The target is a bacterial RNA-binding protein.

Target sequence: MEHELKILPQYFEEVKNRNKTFELREDHRNYKVGDTLRLLEFDNDQYTGRACNRTILYILKDVEQYGLKKGFVILAMK

Starting antibody Fv, numbered sequentially along each chain: VH: EVQLLESGGGLVQPGGSLRLSCAASGFTFSDYYMAWVRQAPGKGLEWVSLLSPNGDLAYYADSVKGRFTISRDNSKNTLFLQMNRLRVEDTAVYFCVRDRPWDDSGLDLWGRGTLVTVSS VL: DIQMTQSPSTLSASVGDRVTMTCRASQTVLSFLAWYQQKPGKAPKLLIYQTSYLHSGIPSRFSGSGSGTEFTLTISSLQPDDVATYYCQQALKGTTFGLGTKVEIK

Computed backbone of the complex, before any changes:
């Protein structure tokens, strides 16, 4: 499944250059390993036309004891 | 319980002013964008304004720009809409709405609305 | 500005019918489209976000589909509780609502 998500320019650049290999999101999309994240760069509430596709490799969740807020997930991606 | 409650509506003459308030409870208000959406009697929904979590970025529909001001007080969990130079066309129920445009989970929490009537 | 056109403006159907209503955007909104149900005298209620994701607590008879400029809300088996007006909303560039589809039982 492909999930389109808005991302700020500063984070988009880090994803594009492969320094940022994860996304921290509230899970309203029922993310699954193997799903595609289509990250859309938004600046001032407007899509800039730039996008990156990444595949979810691993999902970290239910670790409130380590400070991850309930309902949030960390999506490792390539 | 998670809720939004609007107040400050009423009857006002054209050219007058009103200030709407929206009290939020049951969630961390300062984490969210907040919006005003209005509905004229018997008509559809019209987005009016959006405000960032810290209050520093405000957006307005063209029909209200220059006349309406959105603001918030995060210490009091309250959203405001100052409406100046009101017109008959501004007559509507005004809804306070919670938004997460970056998460794109839709407008998932709405208040019950407050009626503004602009009439001579 | 992105214009949202809903059709039909009014839809009459019998209990148990499959009903479908459409929302068309004047330019692509990608998948950033939501659907709301509003009953008279009440605030709107979120049904579906991001084209096809069912909001928590919404019955599974509601489904959304489409992409780009053409979107569809479907009620698989119309119930009396579904009598309402339904609004689509784009969220790609600001927020714009359609004019609504009123659903009635005949």
């Amino acid at each position: 499944m492909e999930h389109e998500l808005k991302i700020l320019p500063q984070y988009f650049e880090e994803v594009k250059n492969r320094n940022k290999t994860f996304e921290l999101r509230e899970d309203h999309r029922n993310y699954k390993v193997g799903d595609t994240l289509r990250l859309l760069e938004f600046d001032n509430d407007q899509y800039t036309g730039r996008a990156c596709n990444r595949t979810i490799l691993y999902i970290l969740k239910d670790v409130e004891q380590y400070g991850l807020k309930k309902g949030f997930v960390i999506l490792a991606m390539k | 319980e998670v809720q939004l409650l609007e107040s400050g509506g009423g009857l006002v003459q054209p050219g007058g002013s009103l200030r709407l308030s929206c009290a939020a409870s049951g969630f961390t208000f300062s984490d969210y964008y907040m919006a005003w959406v209005r509905q004229a009697p018997g008509k559809g929904l019209e987005w009016v304004s959006l405000l960032s979590p810290n209050g520093d970025l405000a957006y307005y529909a063209d029909s209200v720009k220059g006349r309406f001001t959105i603001s918030r007080d995060n210490s009091k969990n309250t959203l405001f809409l100052q409406m100046n130079r009101l017109r008959v066309e501004d007559t509507a129920v005004y809804f306070c709405v919670r938004d997460r445009p970056w998460d794109d989970s839709g407008l998932d929490l709405w208040g019950r609305g407050t009626l503004v009537t602009v009439s001579s | 500005d992105i214009q949202m056109t809903q059709s039909p403006s009014t839809l009459s159907a019998s209990v148990g019918d499959r009903v479908t209503m459409t929302c068309r955007a004047s330019q692509t909104v990608l998948s950033f489209l939501a659907w709301y149900q509003q009953k008279p005298g009440k605030a709107p209620k979120l049904l579906i976000y991001q084209t096809s994701y069912l909001h928590s607590g919404i019955p599974s008879r509601f489904s959304g589909s489409g992409s780009g400029t053409e979107f569809t809300l479907t009620i698989s088996s119309l119930q009396p509780d579904d009598v309402a007006t339904y609004y689509c909303q784009q969220a790609l560039k600001g927020t714009t609502f359609g004019l609504g589809t009123k659903v009635e039982i005949k």

All structures and binding effects described here are computed, not measured.

The first variant, light-chain L30F, is predicted to bind better than the starting design. The leucine in CDR-L1 rests against target Y47, while phenylalanine also reaches target E4 and L40. The broader ring probably helps by covering more of this patch, and the variant becomes the baseline.

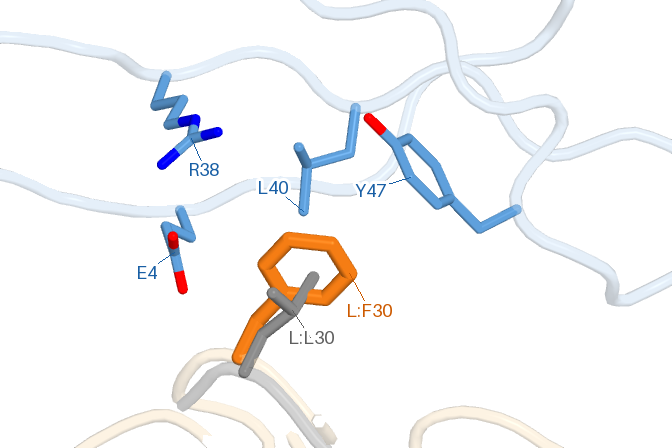
Light-chain L30F, with the old side chain gray, the new one orange and target E4, R38, L40 and Y47 blue. In every panel, a dashed line is a polar contact in that particular model; the discussion ignores those that don't recur across predictions.

Pairing heavy-chain P101Y with light-chain K93R raises predicted affinity. In CDR-H3, proline only grazes target K6, whereas tyrosine lies against it and hydrogen-bonds to target D45. In CDR-L3, arginine turns a faint contact with target Q46 into a hydrogen bond. Either edit could account for the gain, and both join the baseline.

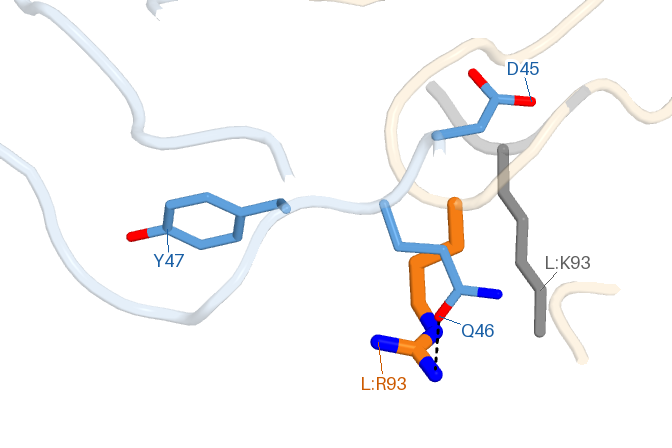
Light-chain K93R beside target D45, Q46 and Y47.

Heavy-chain Y59G and W102Y with light-chain Y53I are expected to hurt binding. Glycine gives up packing against target N44 and D45, the smaller ring at heavy-chain 102 withdraws from target K6, I7 and L8, and isoleucine cannot keep the hydrogen bond to target H3. Each loss may contribute, and the baseline stands.

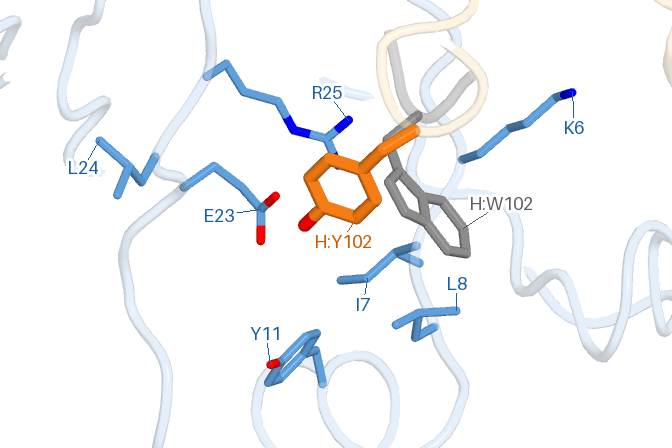
Heavy-chain W102Y near target K6, I7, L8 and R25.

A variant with heavy-chain L50Y and light-chain Y53G is predicted to bind worse. The new CDR-H2 tyrosine hydrogen-bonds to target D45, but glycine in CDR-L2 abandons target H3 and R29. That loss may outweigh the new bond, and neither edit is kept.

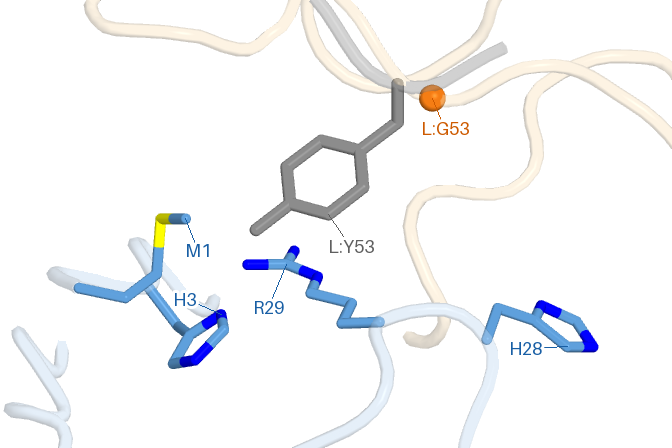
Light-chain Y53G with target M1, H3, H28 and R29.

Together, heavy-chain S105D and light-chain F30G and T95R are predicted to boost binding. Aspartate keeps serine's contact with target H28, adds a hydrogen bond to it and forms a salt bridge with target R29. Arginine pairs with target D45, despite the nearby positive charge of target K6, where threonine had no lasting contact. Glycine surrenders the packing of light-chain F30, so the new charge pairs plausibly more than compensate. All three edits enter the baseline.

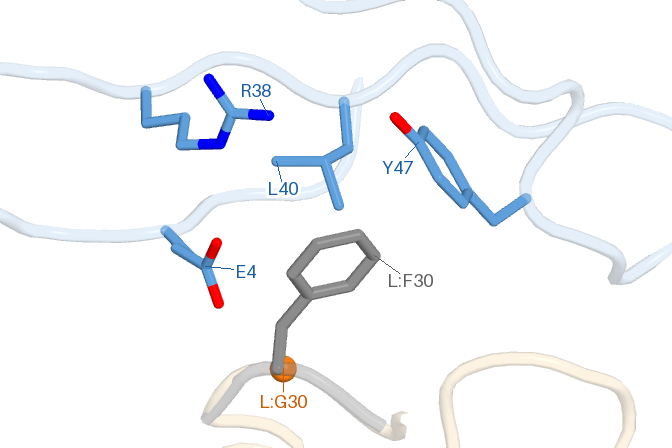
Light-chain F30G beside target E4, R38, L40 and Y47.

With light-chain F32Y alone, predicted affinity is much lower. The ring still sits against target E4, K6 and L40, and the tyrosine even adds hydrogen bonds to the target backbone. However, heavy-chain W102 loses its backbone bond with target K6, and heavy-chain D103 its salt bridge with target R25. Accommodating the hydroxyl may unsettle CDR-H3, so phenylalanine stays.

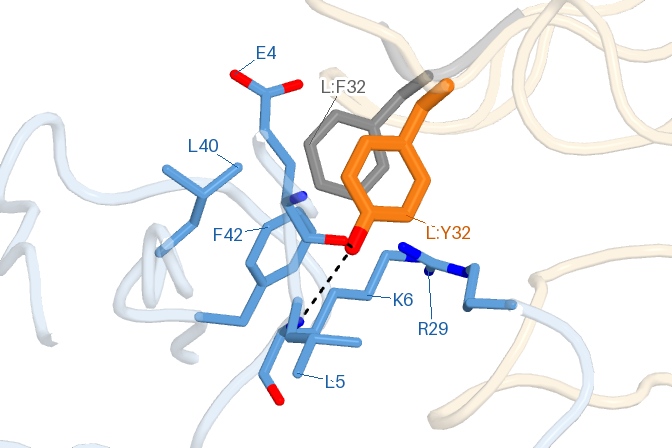
Light-chain F32Y among target E4, K6, L40 and F42.

Heavy-chain D104P plus light-chain S31G is predicted to diminish binding sharply. Proline trades a salt bridge with target K6 for contact with target R29, and its rigidity may distort CDR-H3. Glycine keeps a backbone hydrogen bond to target E4 but lacks the hydroxyl that serine also offered. Both edits are dropped.

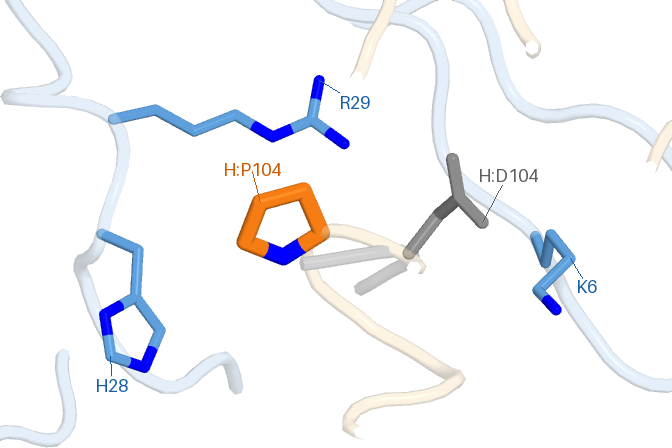
Heavy-chain D104P near target K6, H28 and R29.

Combining heavy-chain R100K and D103E with light-chain G94T lowers predicted affinity. The heavy-chain edits preserve charge, yet lysine loses the salt bridge to target E26 and glutamate the one to target R25. Threonine adds contact with target Q46, while heavy-chain W102 and D104 lose bonds to target K6. Side-chain shape seems to matter beyond charge, and the baseline is retained.

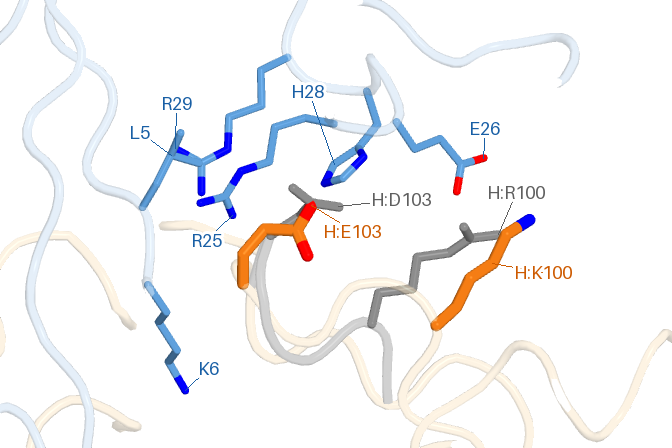
Heavy-chain R100K and D103E with target R25, E26, H28 and R29.

Heavy-chain D31G and D103N with light-chain R93Y leave predicted affinity about the same. Glycine removes the CDR-H1 salt bridge to target K69. Asparagine replaces the salt bridge to target R25 with hydrogen bonds to it and to the backbone of target E26, and tyrosine leans on target Y47 instead of bonding to its backbone. Gains and losses may cancel, and the edits are not adopted.

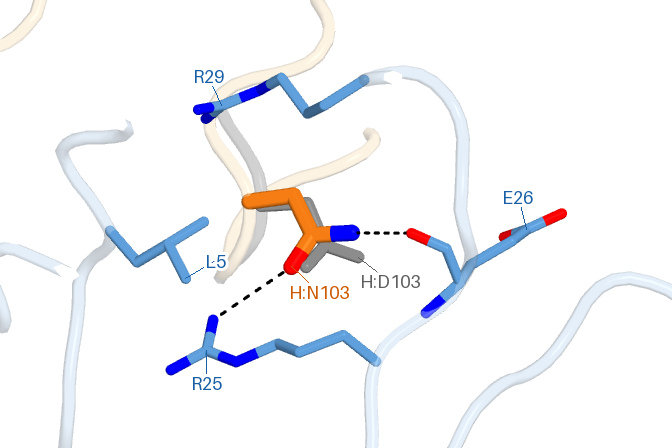
Heavy-chain D103N among target L5, R25, E26 and R29.

The variant carrying heavy-chain D103Q and D105S and light-chain G94R is predicted to bind worse. Neutralizing the aspartates removes their salt bridges to target R25 and R29. Arginine gains hydrogen bonds to target N44 and packing against target D45 and Q46, apparently too little in return. The baseline keeps its aspartates.

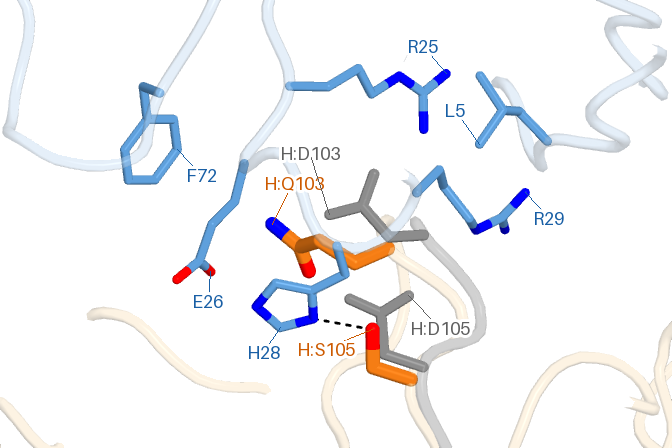
Heavy-chain D103Q and D105S near target R25, E26, H28 and R29.

On its own, heavy-chain L57K is expected to hurt. Neither leucine nor lysine at this CDR-H2 position holds on to the target, so direct contacts do not explain the result. Heavy-chain D103 and D105 lose their salt bridges, which hints at an indirect effect. The edit is set aside.

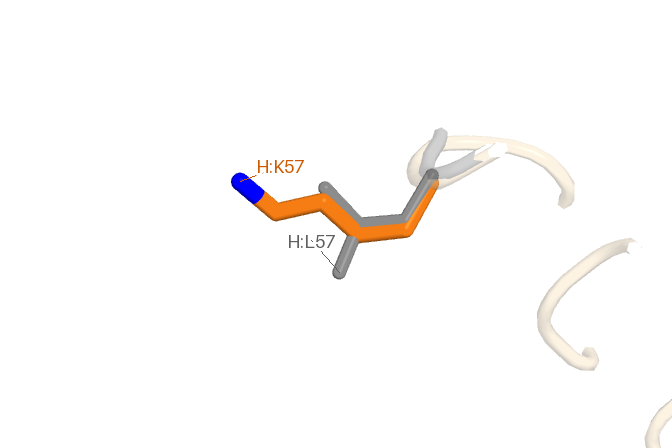
Heavy-chain L57K, with no target residue close enough to draw.

Predicted affinity falls steeply with heavy-chain D103Q and light-chain S31I and Y49N. Glutamine forfeits the salt bridge to target R25, and isoleucine offers target E4 a nonpolar surface in place of a side-chain hydrogen bond. Asparagine, shorter than the framework tyrosine, no longer reaches target H28. The cost cannot be assigned to one edit, and none is kept.

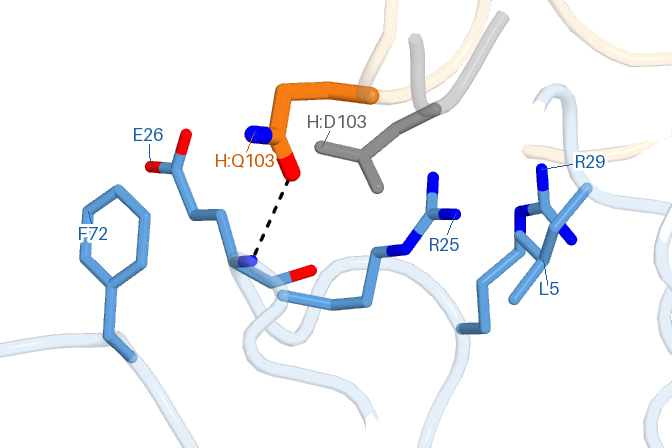
Heavy-chain D103Q with target L5, R25, E26, R29 and F72.

Heavy-chain Y59F and R100P with light-chain A91T are predicted to bind about as well as the baseline, which stays in place. Phenylalanine still covers target N44 and D45, and threonine preserves alanine's backbone bond to target K6. Proline loses arginine's contact with target H28 and its salt bridge to target E26, suggesting that these are dispensable.

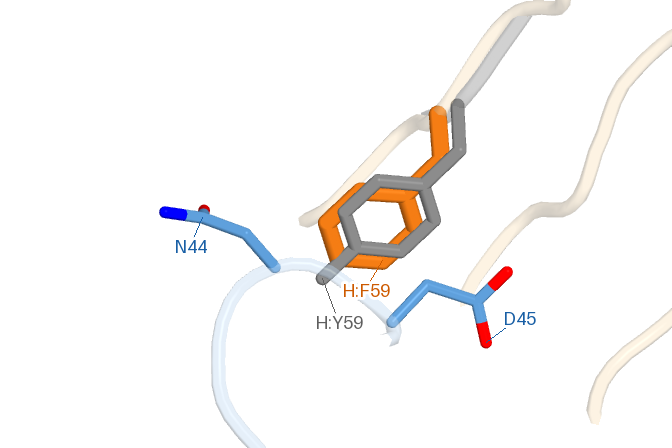
Heavy-chain Y59F beside target N44 and D45.

Light-chain L92V and R93K are predicted to diminish binding. Valine keeps the backbone pairing with target Y47 but loses leucine's packing against target F42 and Y47, probably because it is shorter. Lysine touches target Q46 and gives up arginine's bond to the target Y47 backbone. Neither edit goes forward.

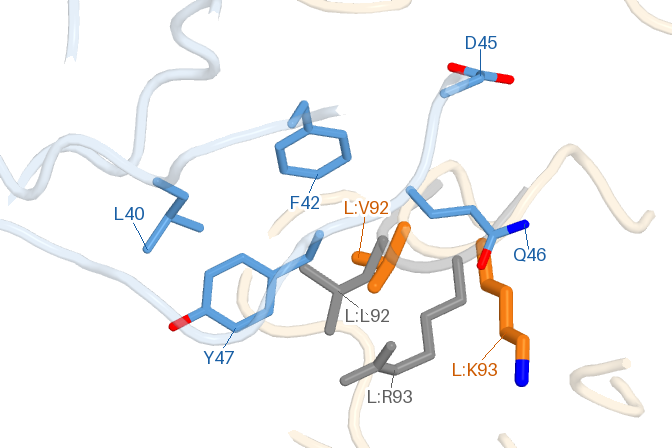
Light-chain L92V and R93K near target F42, Q46 and Y47.

With heavy-chain D103Y and light-chain F32N, the antibody is predicted to bind far worse. Tyrosine loses aspartate's bonds to target R25 and R29 and only brushes the surface. Asparagine hydrogen-bonds to target Y47 but leaves target E4, K6 and L40, a patch that likely prefers a broad nonpolar ring. The variant is discarded.

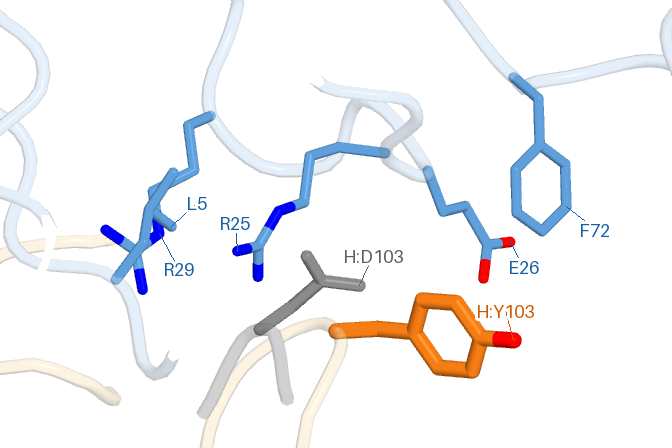
Heavy-chain D103Y among target L5, R25, E26, R29 and F72.

The single edit heavy-chain D104S gives lower predicted affinity. Aspartate lies against target K6 and pairs with its charge, while neutral serine merely skims target R29. Neighboring CDR-H3 contacts also shift, so the aspartate may both attract the lysine and steady the loop. It remains in the baseline.

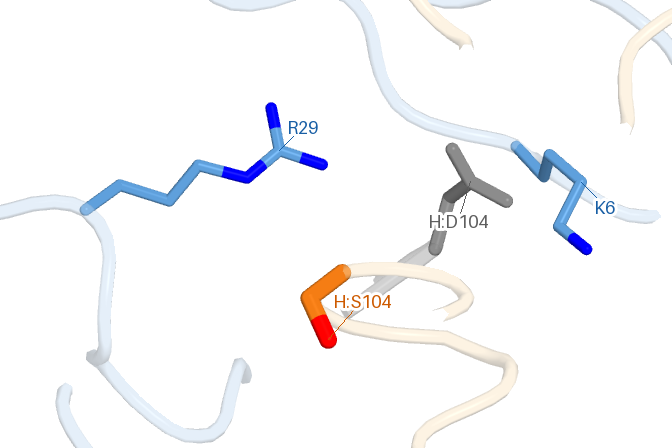
Heavy-chain D104S with target K6 and R29.

Heavy-chain N54G is expected to make little difference. This CDR-H2 position has no persistent target contact before or after, so removing its side chain presumably costs little. The baseline is unchanged.

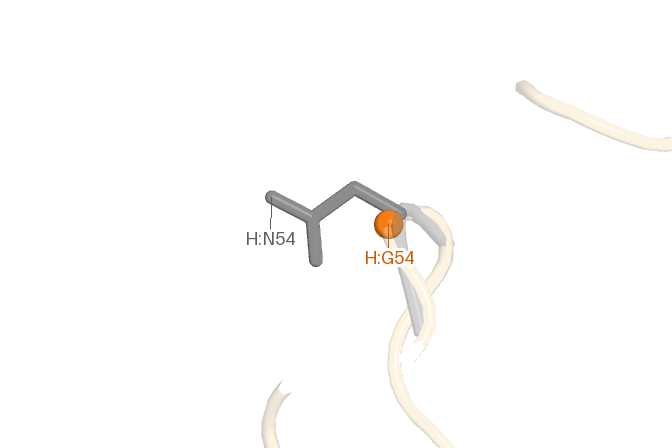
Heavy-chain N54G, with no target residue within drawing range.

Heavy-chain Y101I and W102Y with light-chain F32L are expected to hurt binding greatly. Isoleucine loses the hydrogen bond to target D45, and leucine slips from target E4 and K6 toward target F42. Here tyrosine at heavy-chain 102 retains packing against target K6, I7 and L8, though not the backbone bond to target K6. Any of these changes could contribute, and none is carried forward.

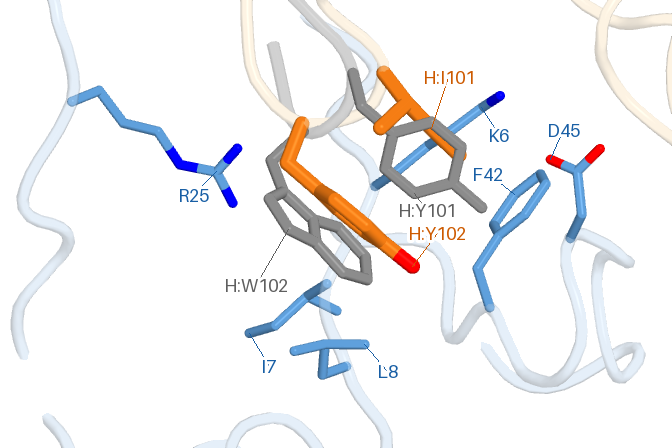
Heavy-chain Y101I and W102Y near target K6, I7, L8, F42 and D45.

The best design is the fifth variant, predicted to bind far better than the start and with a confidently modelled interface. It carries heavy-chain P101Y and S105D and light-chain L30G, K93R and T95R.

Final sequence: VH: EVQLLESGGGLVQPGGSLRLSCAASGFTFSDYYMAWVRQAPGKGLEWVSLLSPNGDLAYYADSVKGRFTISRDNSKNTLFLQMNRLRVEDTAVYFCVRDRYWDDDGLDLWGRGTLVTVSS VL: DIQMTQSPSTLSASVGDRVTMTCRASQTVGSFLAWYQQKPGKAPKLLIYQTSYLHSGIPSRFSGSGSGTEFTLTISSLQPDDVATYYCQQALRGRTFGLGTKVEIK

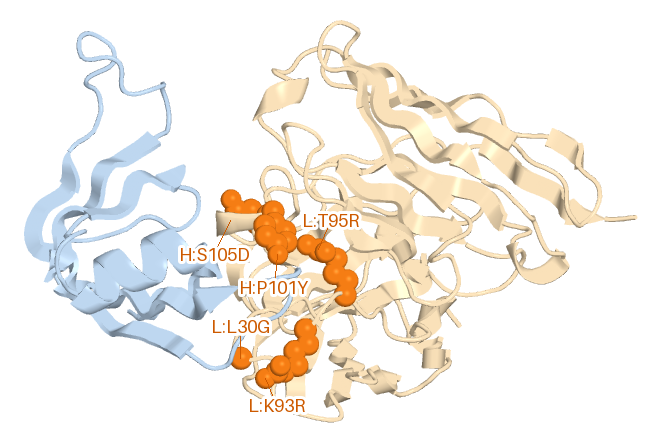
The final complex, with the target pale blue, the antibody pale orange and side chains that differ from the start as orange spheres.

Against this target, the predictions favor an aromatic, acidic CDR-H3. Heavy-chain Y101 bonds to target D45, heavy-chain W102 covers target K6 through L8, and heavy-chain D103, D104 and D105 pair with target R25, K6 and R29, respectively. Among these aspartates, only heavy-chain D104 is tested alone, and asparagine appears tolerable at heavy-chain 103.

On the light chain, they favor phenylalanine at 32, serine at 31 for target E4, tyrosines at 49 and 53 for target H28 and H3, leucine at 92 for target F42 and Y47, and arginine at 95 for target D45. Apart from light-chain F32, these preferences are inferred from combined edits.

The predictions argue against adding a hydroxyl to light-chain F32, neutralizing heavy-chain D104 or placing lysine at heavy-chain 57. Less directly, they also disfavor enlarging heavy-chain D103 or shrinking heavy-chain W102 or light-chain F32, Y49 or Y53.